Biochemist: The target is the SWIM-type domain-containing protein from a Thorarchaeota archaeon.

Target sequence: MVLNMHEANMIAEPEISQETIQYFRDRYGNRFIRALRAVEEGNVKLYTFQPSGTSLWVVSGREHDYLVMPSVFCSCRSFYQDVVIARKAPFCYHLLAQRIAEIRGQYKTINESDSARRSLLAMLRNAV

Starting minibinder: MRKRERERELREQKRELLEFLMRFFYLNFLKDEGFKKFIKKERKLHKKGKKSKKDKKEEKKNFKKLINIIFKYLEKAMDKFLKMADRIEKQ

Here is the predicted structure of the unmutated complex.
């Protein structure tokens, strides 16, 4: 799980206080700062596909875009190396960014046809 | 009230169900014996600490292989869900 209920409530407040920022910095380190920056810069995106109504979360990095399955998976190398293999972090900053963006309603919605879904997934798969 | 609200509600339920199914397929993939053996091997290499250029190159190769497998799994799950949803709606 990314963020418990108490942490989610702190993030949901209209204005994130300096005390909240310090709490998350102490607990999650630079991962929180990078995640917050990704949200503020508009790098968290929800692709929706019509007519099916399916959707996919994507977080844009500097050079690549990453598929995010909320709370369970990110296609980035940091998730593989630090979360899966080393088990030294509970999640990557992309997963945290998606969770923050979802809680705050602060993400871009990109509407596509279902025919574009396969191409998007191929692009995301090949960019790693 | 009635039709439009129900149609919106149905679309939301389908989206939630698909997200649940994709999550379910991924979590079951984590239980795959081949995947478990792959991860166990990778963790052994990580425990050795020092990573040569050959080790880093092999790690990149293995990461890309895993990503391809996961994405193919997700694509299959989405295809199955959409076919099932279409069939139910046409009954």
């Amino acid at each position: 799980m990314v963020l418990n209920m108490h942490e989610a409530n702190m993030i949901a407040e209209p204005e994130i206080s300096q005390e909240t920022i310090q709490y998350f910095r102490d607990r999650y380190g630079n991962r929180f700062i990078r995640a917050l920056r990704a949200v503020e810069e508009g790098n968290v995106k929800l692709y929706t596909f019509q007519p099916s109504g399916t959707s996919l979360w994507v977080v844009s990095g500097r050079e690549h875009d990453y598929l995010v399955m909320p709370s369970v998976f990110c296609s980035c190398r940091s998730f593989y190396q630090d979360v899966v293999i080393a088990r030294k972090a509970p999640f990557c900053y992309h997963l945290l960014a998606q969770r923050i963006a979802e809680i705050r309603g602060q993400y871009k919605t990109i509407n596509e046809s279902d025919s574009a879904r396969r191409s998007l997934l191929a692009m995301l798969r090949n960019a790693v | 009230m009635r039709k439009r609200e129900r149609e919106r509600e149905l679309r939301e339920q389908k989206r939630e169900l698909l997200e649940f199914l994709m999550r379910f397929f991924y979590l079951n993939f984590l239980k795959d014996e081949g995947f478990k053996k792959f991860i166990k091997k990778e963790r052994k290499l990580h425990k050795k600490g020092k990573k040569s250029k050959k080790d880093k190159k092999e790690e990149k190769k293995n990461f890309k292989k895993l990503i391809n497998i996961i994405f193919k799994y997700l694509e299959k799950a989405m295809d199955k869900f959409l076919k099932m949803a279409d069939r139910i709606e046409k009954q």

Structural biologist: All structures and effects here are computed by modelling and comparing interfaces, not measured.

Biochemist: The binder's Arg23, in helix 1, hydrogen-bonds to target Ser71 and rests against Val72. Does Arg23Lys improve the fit?

Structural biologist: No, predicted binding is unchanged, so the starting design remains the baseline. Lysine still meets target Val72 and hydrogen-bonds to the Pro70 backbone instead. Either long, positive side chain seems to serve.

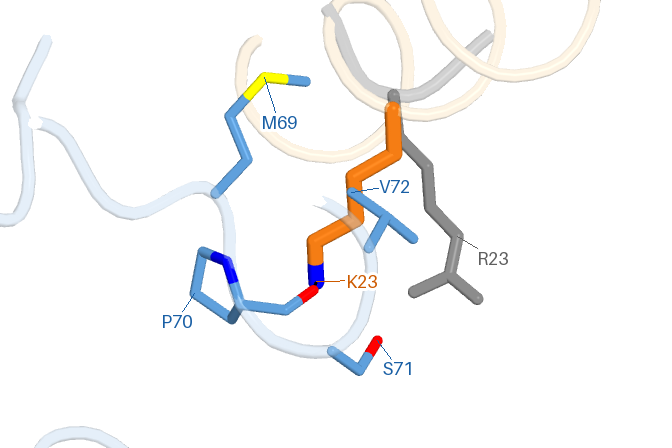
Arg23Lys near target Pro70, Ser71 and Val72, with the old side chain gray, the new one orange and target residues blue. Here and below, any dashes link polar atoms that lie close in one sampled model; a bond that most other predictions lack is treated as absent in the text.

Biochemist: In binder helix 2, Phe38 lies against target Tyr80, while Glu42 hydrogen-bonds to that tyrosine and touches Ile85. Should I expect Phe38Leu with Glu42Asp to boost binding?

Structural biologist: No, expect no change. Leucine only grazes target Tyr80, but aspartate keeps the hydrogen bond and nestles against the ring, perhaps compensating. Neither mutation is kept.

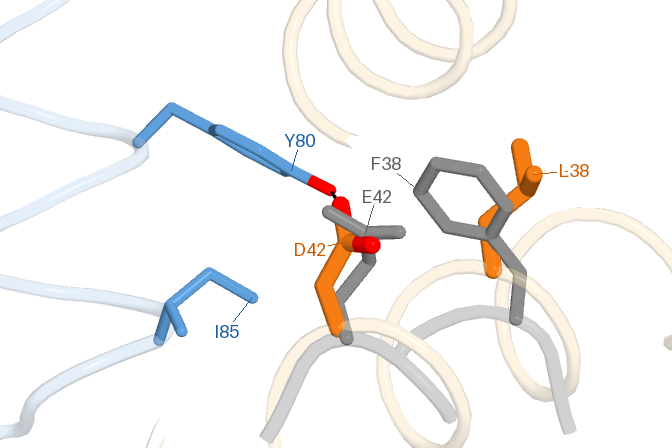
Phe38Leu and Glu42Asp beside target Tyr80 and Ile85.

Biochemist: In binder helix 3, Ile67 contacts target Phe73, Ser75, Arg125 and Val128; Glu75 touches Leu121 and forms a salt bridge with Arg125. With Ile67Tyr and Glu75Phe, does the binder hold on differently?

Structural biologist: Yes, it loses hold in the model. Tyrosine hydrogen-bonds to the backbone of target Cys74 and Tyr80, but both positions lose Arg125. The missing salt bridge or the added bulk could be responsible.

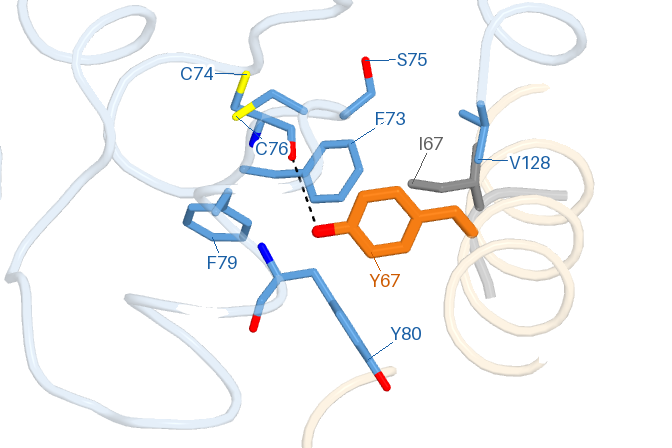
Ile67Tyr among target Phe73, Cys74, Tyr80 and Val128.

Biochemist: The binder's Phe71, in helix 3, sits among target Leu67, Ser75, Leu121, Leu124 and Arg125. Does Phe71Tyr, together with Glu42His at the Tyr80 hydrogen bond, compromise binding?

Structural biologist: Yes, the prediction is weaker. Histidine loses that bond, and tyrosine loses target Ser75. A hydroxyl may suit this leucine-rich patch poorly, but the two effects can't be separated.

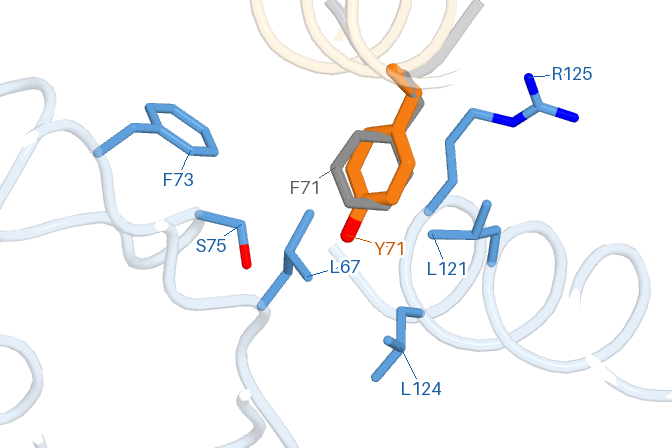
Phe71Tyr among target Leu67, Ser75, Leu121, Leu124 and Arg125.

Biochemist: Back to the binder's Ile67 and its contacts with target Phe73, Ser75, Arg125 and Val128. Does Ile67Ala favour binding or disfavour it?

Structural biologist: It is predicted to disfavour it. Alanine reaches only target Val128, probably leaving a gap that isoleucine fills.

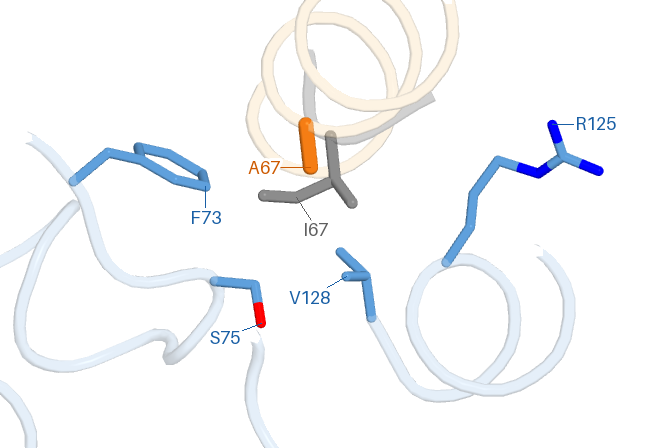
Ile67Ala near target Phe73, Ser75, Arg125 and Val128.

Biochemist: Next door, the binder's Leu66 leans on target Tyr80. Does Leu66Phe improve complementarity?

Structural biologist: Yes, predicted binding improves, and this mutant becomes the baseline. Phenylalanine touches both Phe73 and Tyr80 on the target. The larger ring plausibly bridges the two aromatics and buries more nonpolar surface.

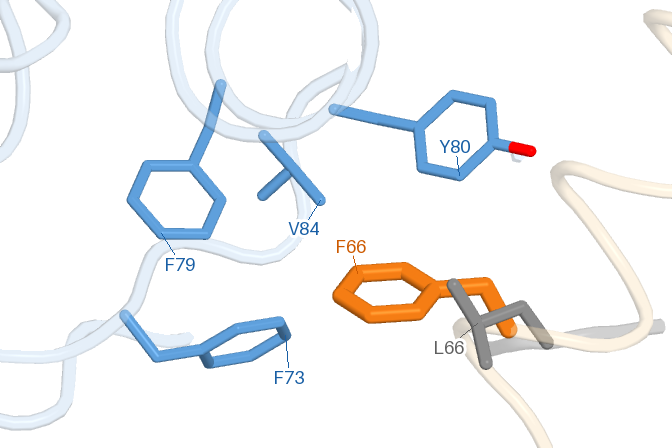
Leu66Phe near target Phe73, Tyr80 and Val84.

Biochemist: The binder's Asn68, also in helix 3, touches target Arg125. Should I expect a boost from Asn68Lys?

Structural biologist: No, expect about the same binding. Lysine makes no lasting target contact, suggesting that asparagine's contributes little. The baseline stands.

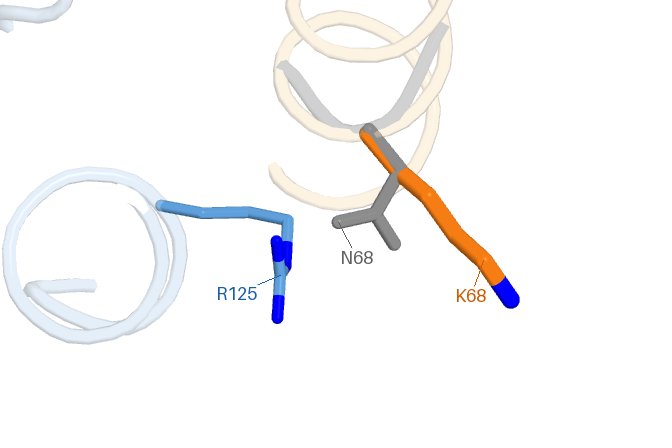
Asn68Lys near target Arg125.

Biochemist: Farther along that helix, Leu82 touches target Ser52. If we combine Leu82Glu with Asn68Lys, does the binder's hold change?

Structural biologist: Yes, it holds on better in the model, and both mutations join Phe66 in the baseline. Glu82 forms a salt bridge with target Arg118, while Lys68 still has no steady partner. Binder Arg11 and Lys14 also reach target Gly53 and Ser52. Since Asn68Lys alone is neutral, the glutamate's complementary charge is the likely cause.

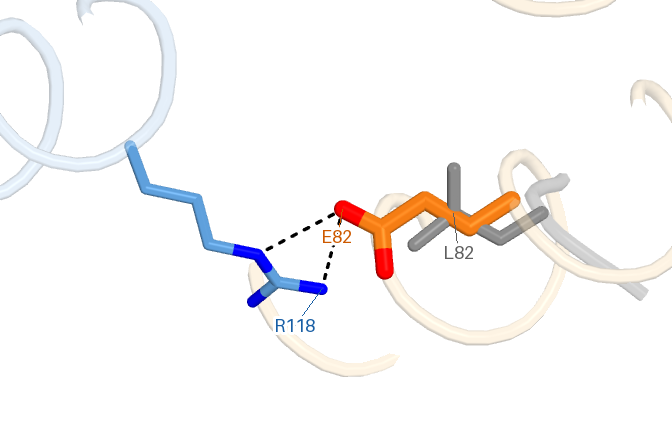
Leu82Glu beside target Arg118, with the old binder laid onto the new pose.

Biochemist: In this baseline, the binder's Phe66 contacts target Phe73, Tyr80 and Val84. Does Phe66Thr compromise binding?

Structural biologist: Yes, modelled binding weakens. Threonine keeps only target Tyr80. Like leucine, it seems unable to span the hydrophobic patch, so phenylalanine stays.

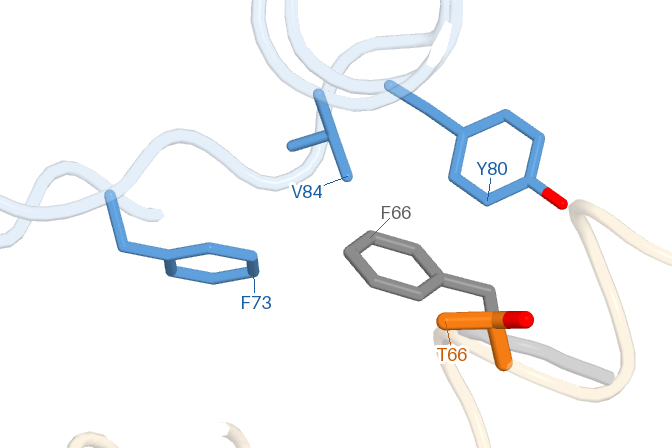
Phe66Thr near target Phe73, Tyr80 and Val84.

Biochemist: The binder's Phe63, in helix 3, lies against target Cys76, Arg77, Tyr80 and Val128, and Ile67 now touches Ser75 and Val128. Does Phe63Tyr with Ile67Ala favour binding or disfavour it?

Structural biologist: The pair disfavours it, by prediction. Tyrosine keeps the ring's contacts and adds hydrogen bonds to the backbone of target Ser75 and Arg77, but alanine loses Ser75. Ile67Ala hurts the starting design by itself, making it the likelier cause.

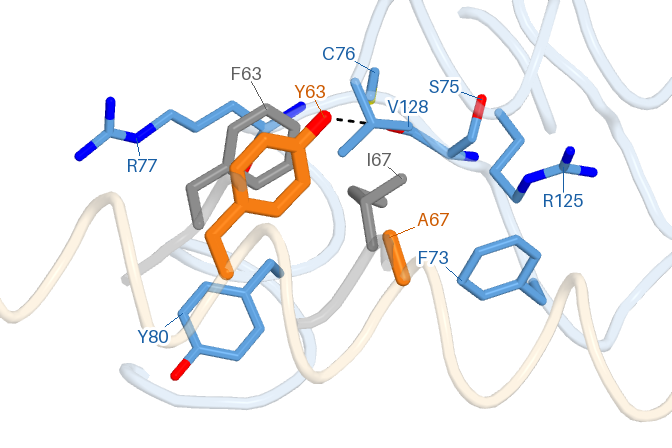
Phe63Tyr and Ile67Ala near target Ser75, Arg77, Tyr80 and Val128.

Biochemist: The binder's Asn62, in helix 3, just brushes target Tyr80. Does Asn62His improve the fit?

Structural biologist: No, predicted binding is far worse. Histidine also only brushes that tyrosine. Elsewhere, binder Phe66 loses target Val84 and helix 1 trades some contacts, but nothing clearly explains so large a drop.

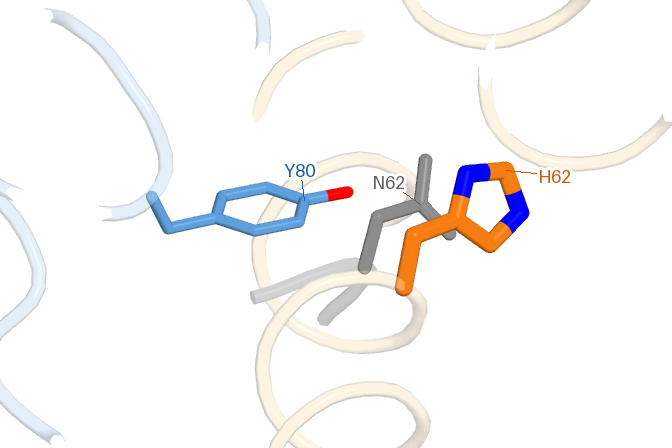
Asn62His near target Tyr80.

Biochemist: The binder's Lys60, in helix 3, rests against target Arg77, which Phe63 also touches. Should I expect Lys60Leu with Phe63Tyr to boost binding?

Structural biologist: No, expect a decline. Leucine keeps the Arg77 contact, and tyrosine again makes its backbone hydrogen bonds. Leucine may be poorly suited to a polar edge, though the local contacts show no clear cause.

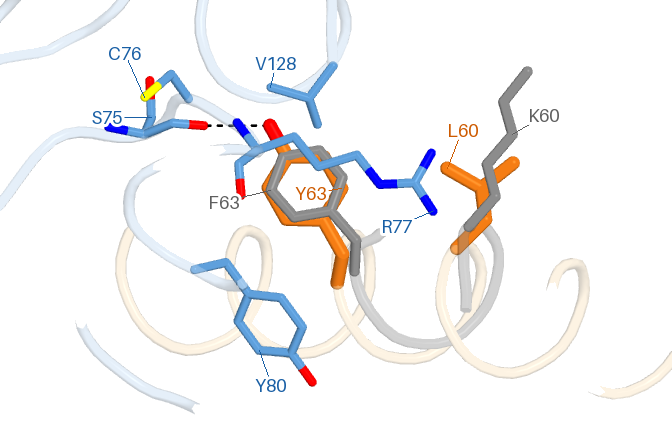
Lys60Leu and Phe63Tyr near target Ser75, Arg77 and Tyr80.

Biochemist: Glu7, early in binder helix 1, has no persistent target contact. Does Glu7Leu change the binder's hold?

Structural biologist: Yes, the computed hold weakens. Leucine makes no steady contact either, while binder Arg11 loses target Gly53 and binder Phe66 loses target Val84. Any effect is presumably indirect.

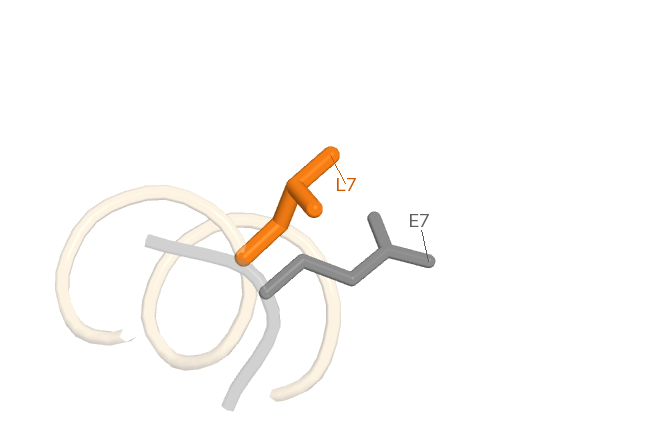
Glu7Leu, with the old binder laid onto the new pose and no target residue close enough to draw.

Biochemist: The binder's Phe63 sits by target Arg77 and Tyr80, and Phe71 among the target's leucines. Does Phe63Tyr with Phe71Leu compromise binding?

Structural biologist: Yes, it is predicted to. Tyrosine makes the same backbone bonds, while Leu71 loses target Ser75 and Leu121. I suspect the lost packing, though this pair can't settle that.

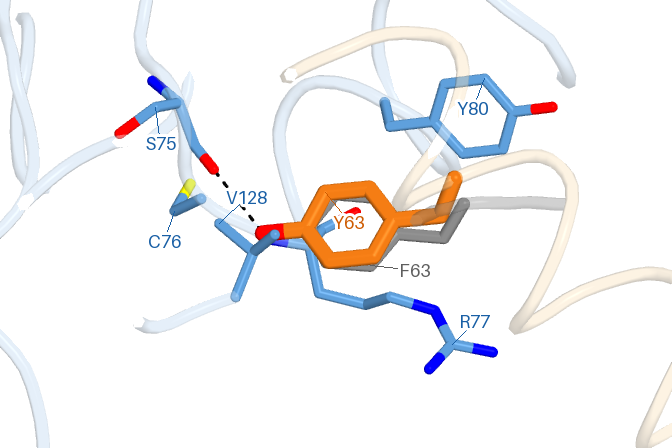
Phe63Tyr near target Ser75, Cys76, Arg77 and Tyr80.

Biochemist: Then take Phe71Leu alone, replacing the ring that touches target Leu67, Ser75, Leu121, Leu124 and Arg125. Is it favourable or unfavourable?

Structural biologist: Unfavourable, in the model. Leucine picks up target Phe73 but again loses Ser75 and Leu121. Being hydrophobic seems insufficient here without the ring's reach.

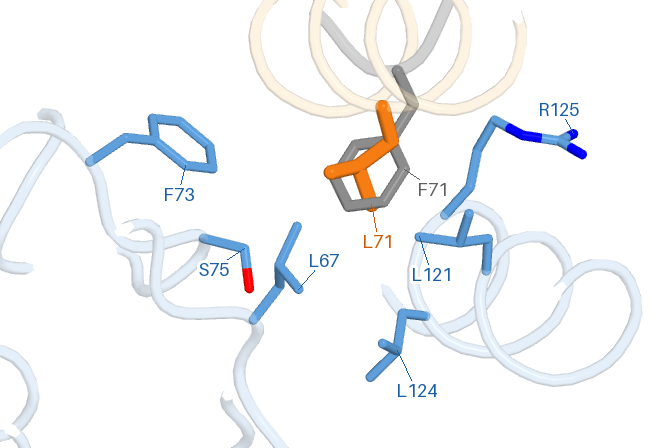
Phe71Leu among target Leu67, Phe73, Leu121 and Leu124.

Biochemist: In binder helix 3, Leu74 touches target Met69 and Phe81 touches Thr54. Does Leu74Phe with Phe81Arg improve complementarity?

Structural biologist: No, predicted binding worsens sharply, and the binder shifts position. Phe74 adds target Leu56, Leu67 and Leu121, but Arg81 hardly meets Thr54, and helix 1 loses contacts around target Ser52 to Thr54. The new ring may act as a wedge, or the old one may be a needed support.

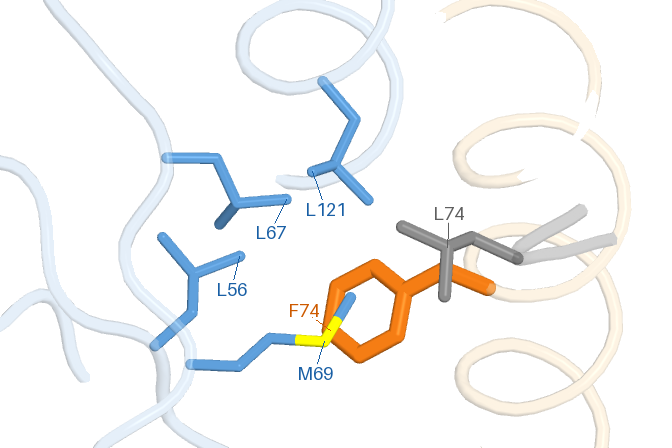
Leu74Phe among target Leu56, Leu67, Met69 and Leu121.

Biochemist: Should I expect a boost from Phe63Tyr alone, where the binder's ring meets target Cys76, Arg77, Tyr80 and Val128?

Structural biologist: No, expect no change, and the baseline stays. Tyrosine retains those contacts and bonds to the backbone of target Ser75 and Arg77, perhaps only repaying the cost of taking its hydroxyl out of water. That points to its partner mutations as the source of the earlier declines.

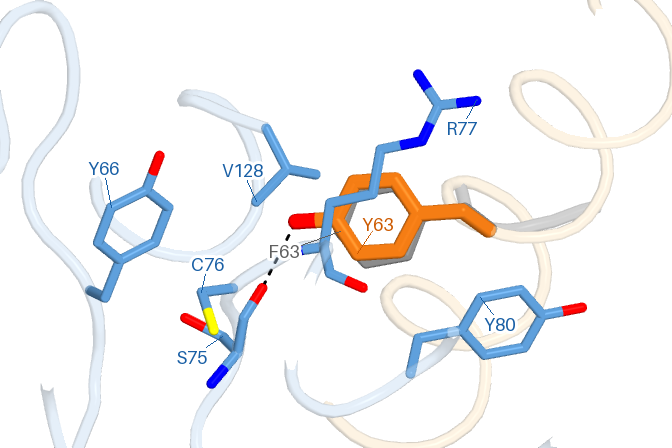
Phe63Tyr near target Ser75, Cys76, Arg77, Tyr80 and Val128.

Biochemist: Which design is best overall?

Structural biologist: The one carrying Leu66Phe, Asn68Lys and Leu82Glu. It has a confidently modelled interface and is predicted to bind far better than the start.

Final sequence: MRKRERERELREQKRELLEFLMRFFYLNFLKDEGFKKFIKKERKLHKKGKKSKKDKKEEKKNFKKFIKIIFKYLEKAMDKFEKMADRIEKQ

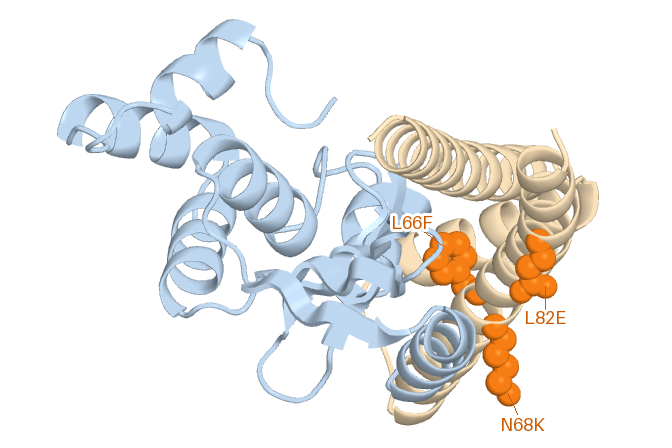
The final complex, with the target pale blue, the binder pale orange and the changed side chains as orange spheres.

Biochemist: So what does this target want from a binder?

Structural biologist: The predictions favour a well-filled hydrophobic face on binder helix 3: phenylalanine at 66 spanning target Phe73, Tyr80 and Val84, isoleucine at 67 against Ser75 and Val128, and phenylalanine at 71 among the target's leucines. Either phenylalanine or tyrosine serves at 63. They also favour an acid at 82, joining binder Asp79 opposite target Arg118. Helix 1 supports this against target Thr54, Met69 and Val72, and helix 2 against Tyr80 and Ile85, with some latitude at binder positions 23, 38 and 42.

The predictions argue against shrinking binder residues 66, 67 or 71, against combining Leu74Phe with Phe81Arg, and against Asn62His and Glu7Leu, despite their scant contact with the target. Extra hydrogen bonds alone don't guarantee a predicted gain.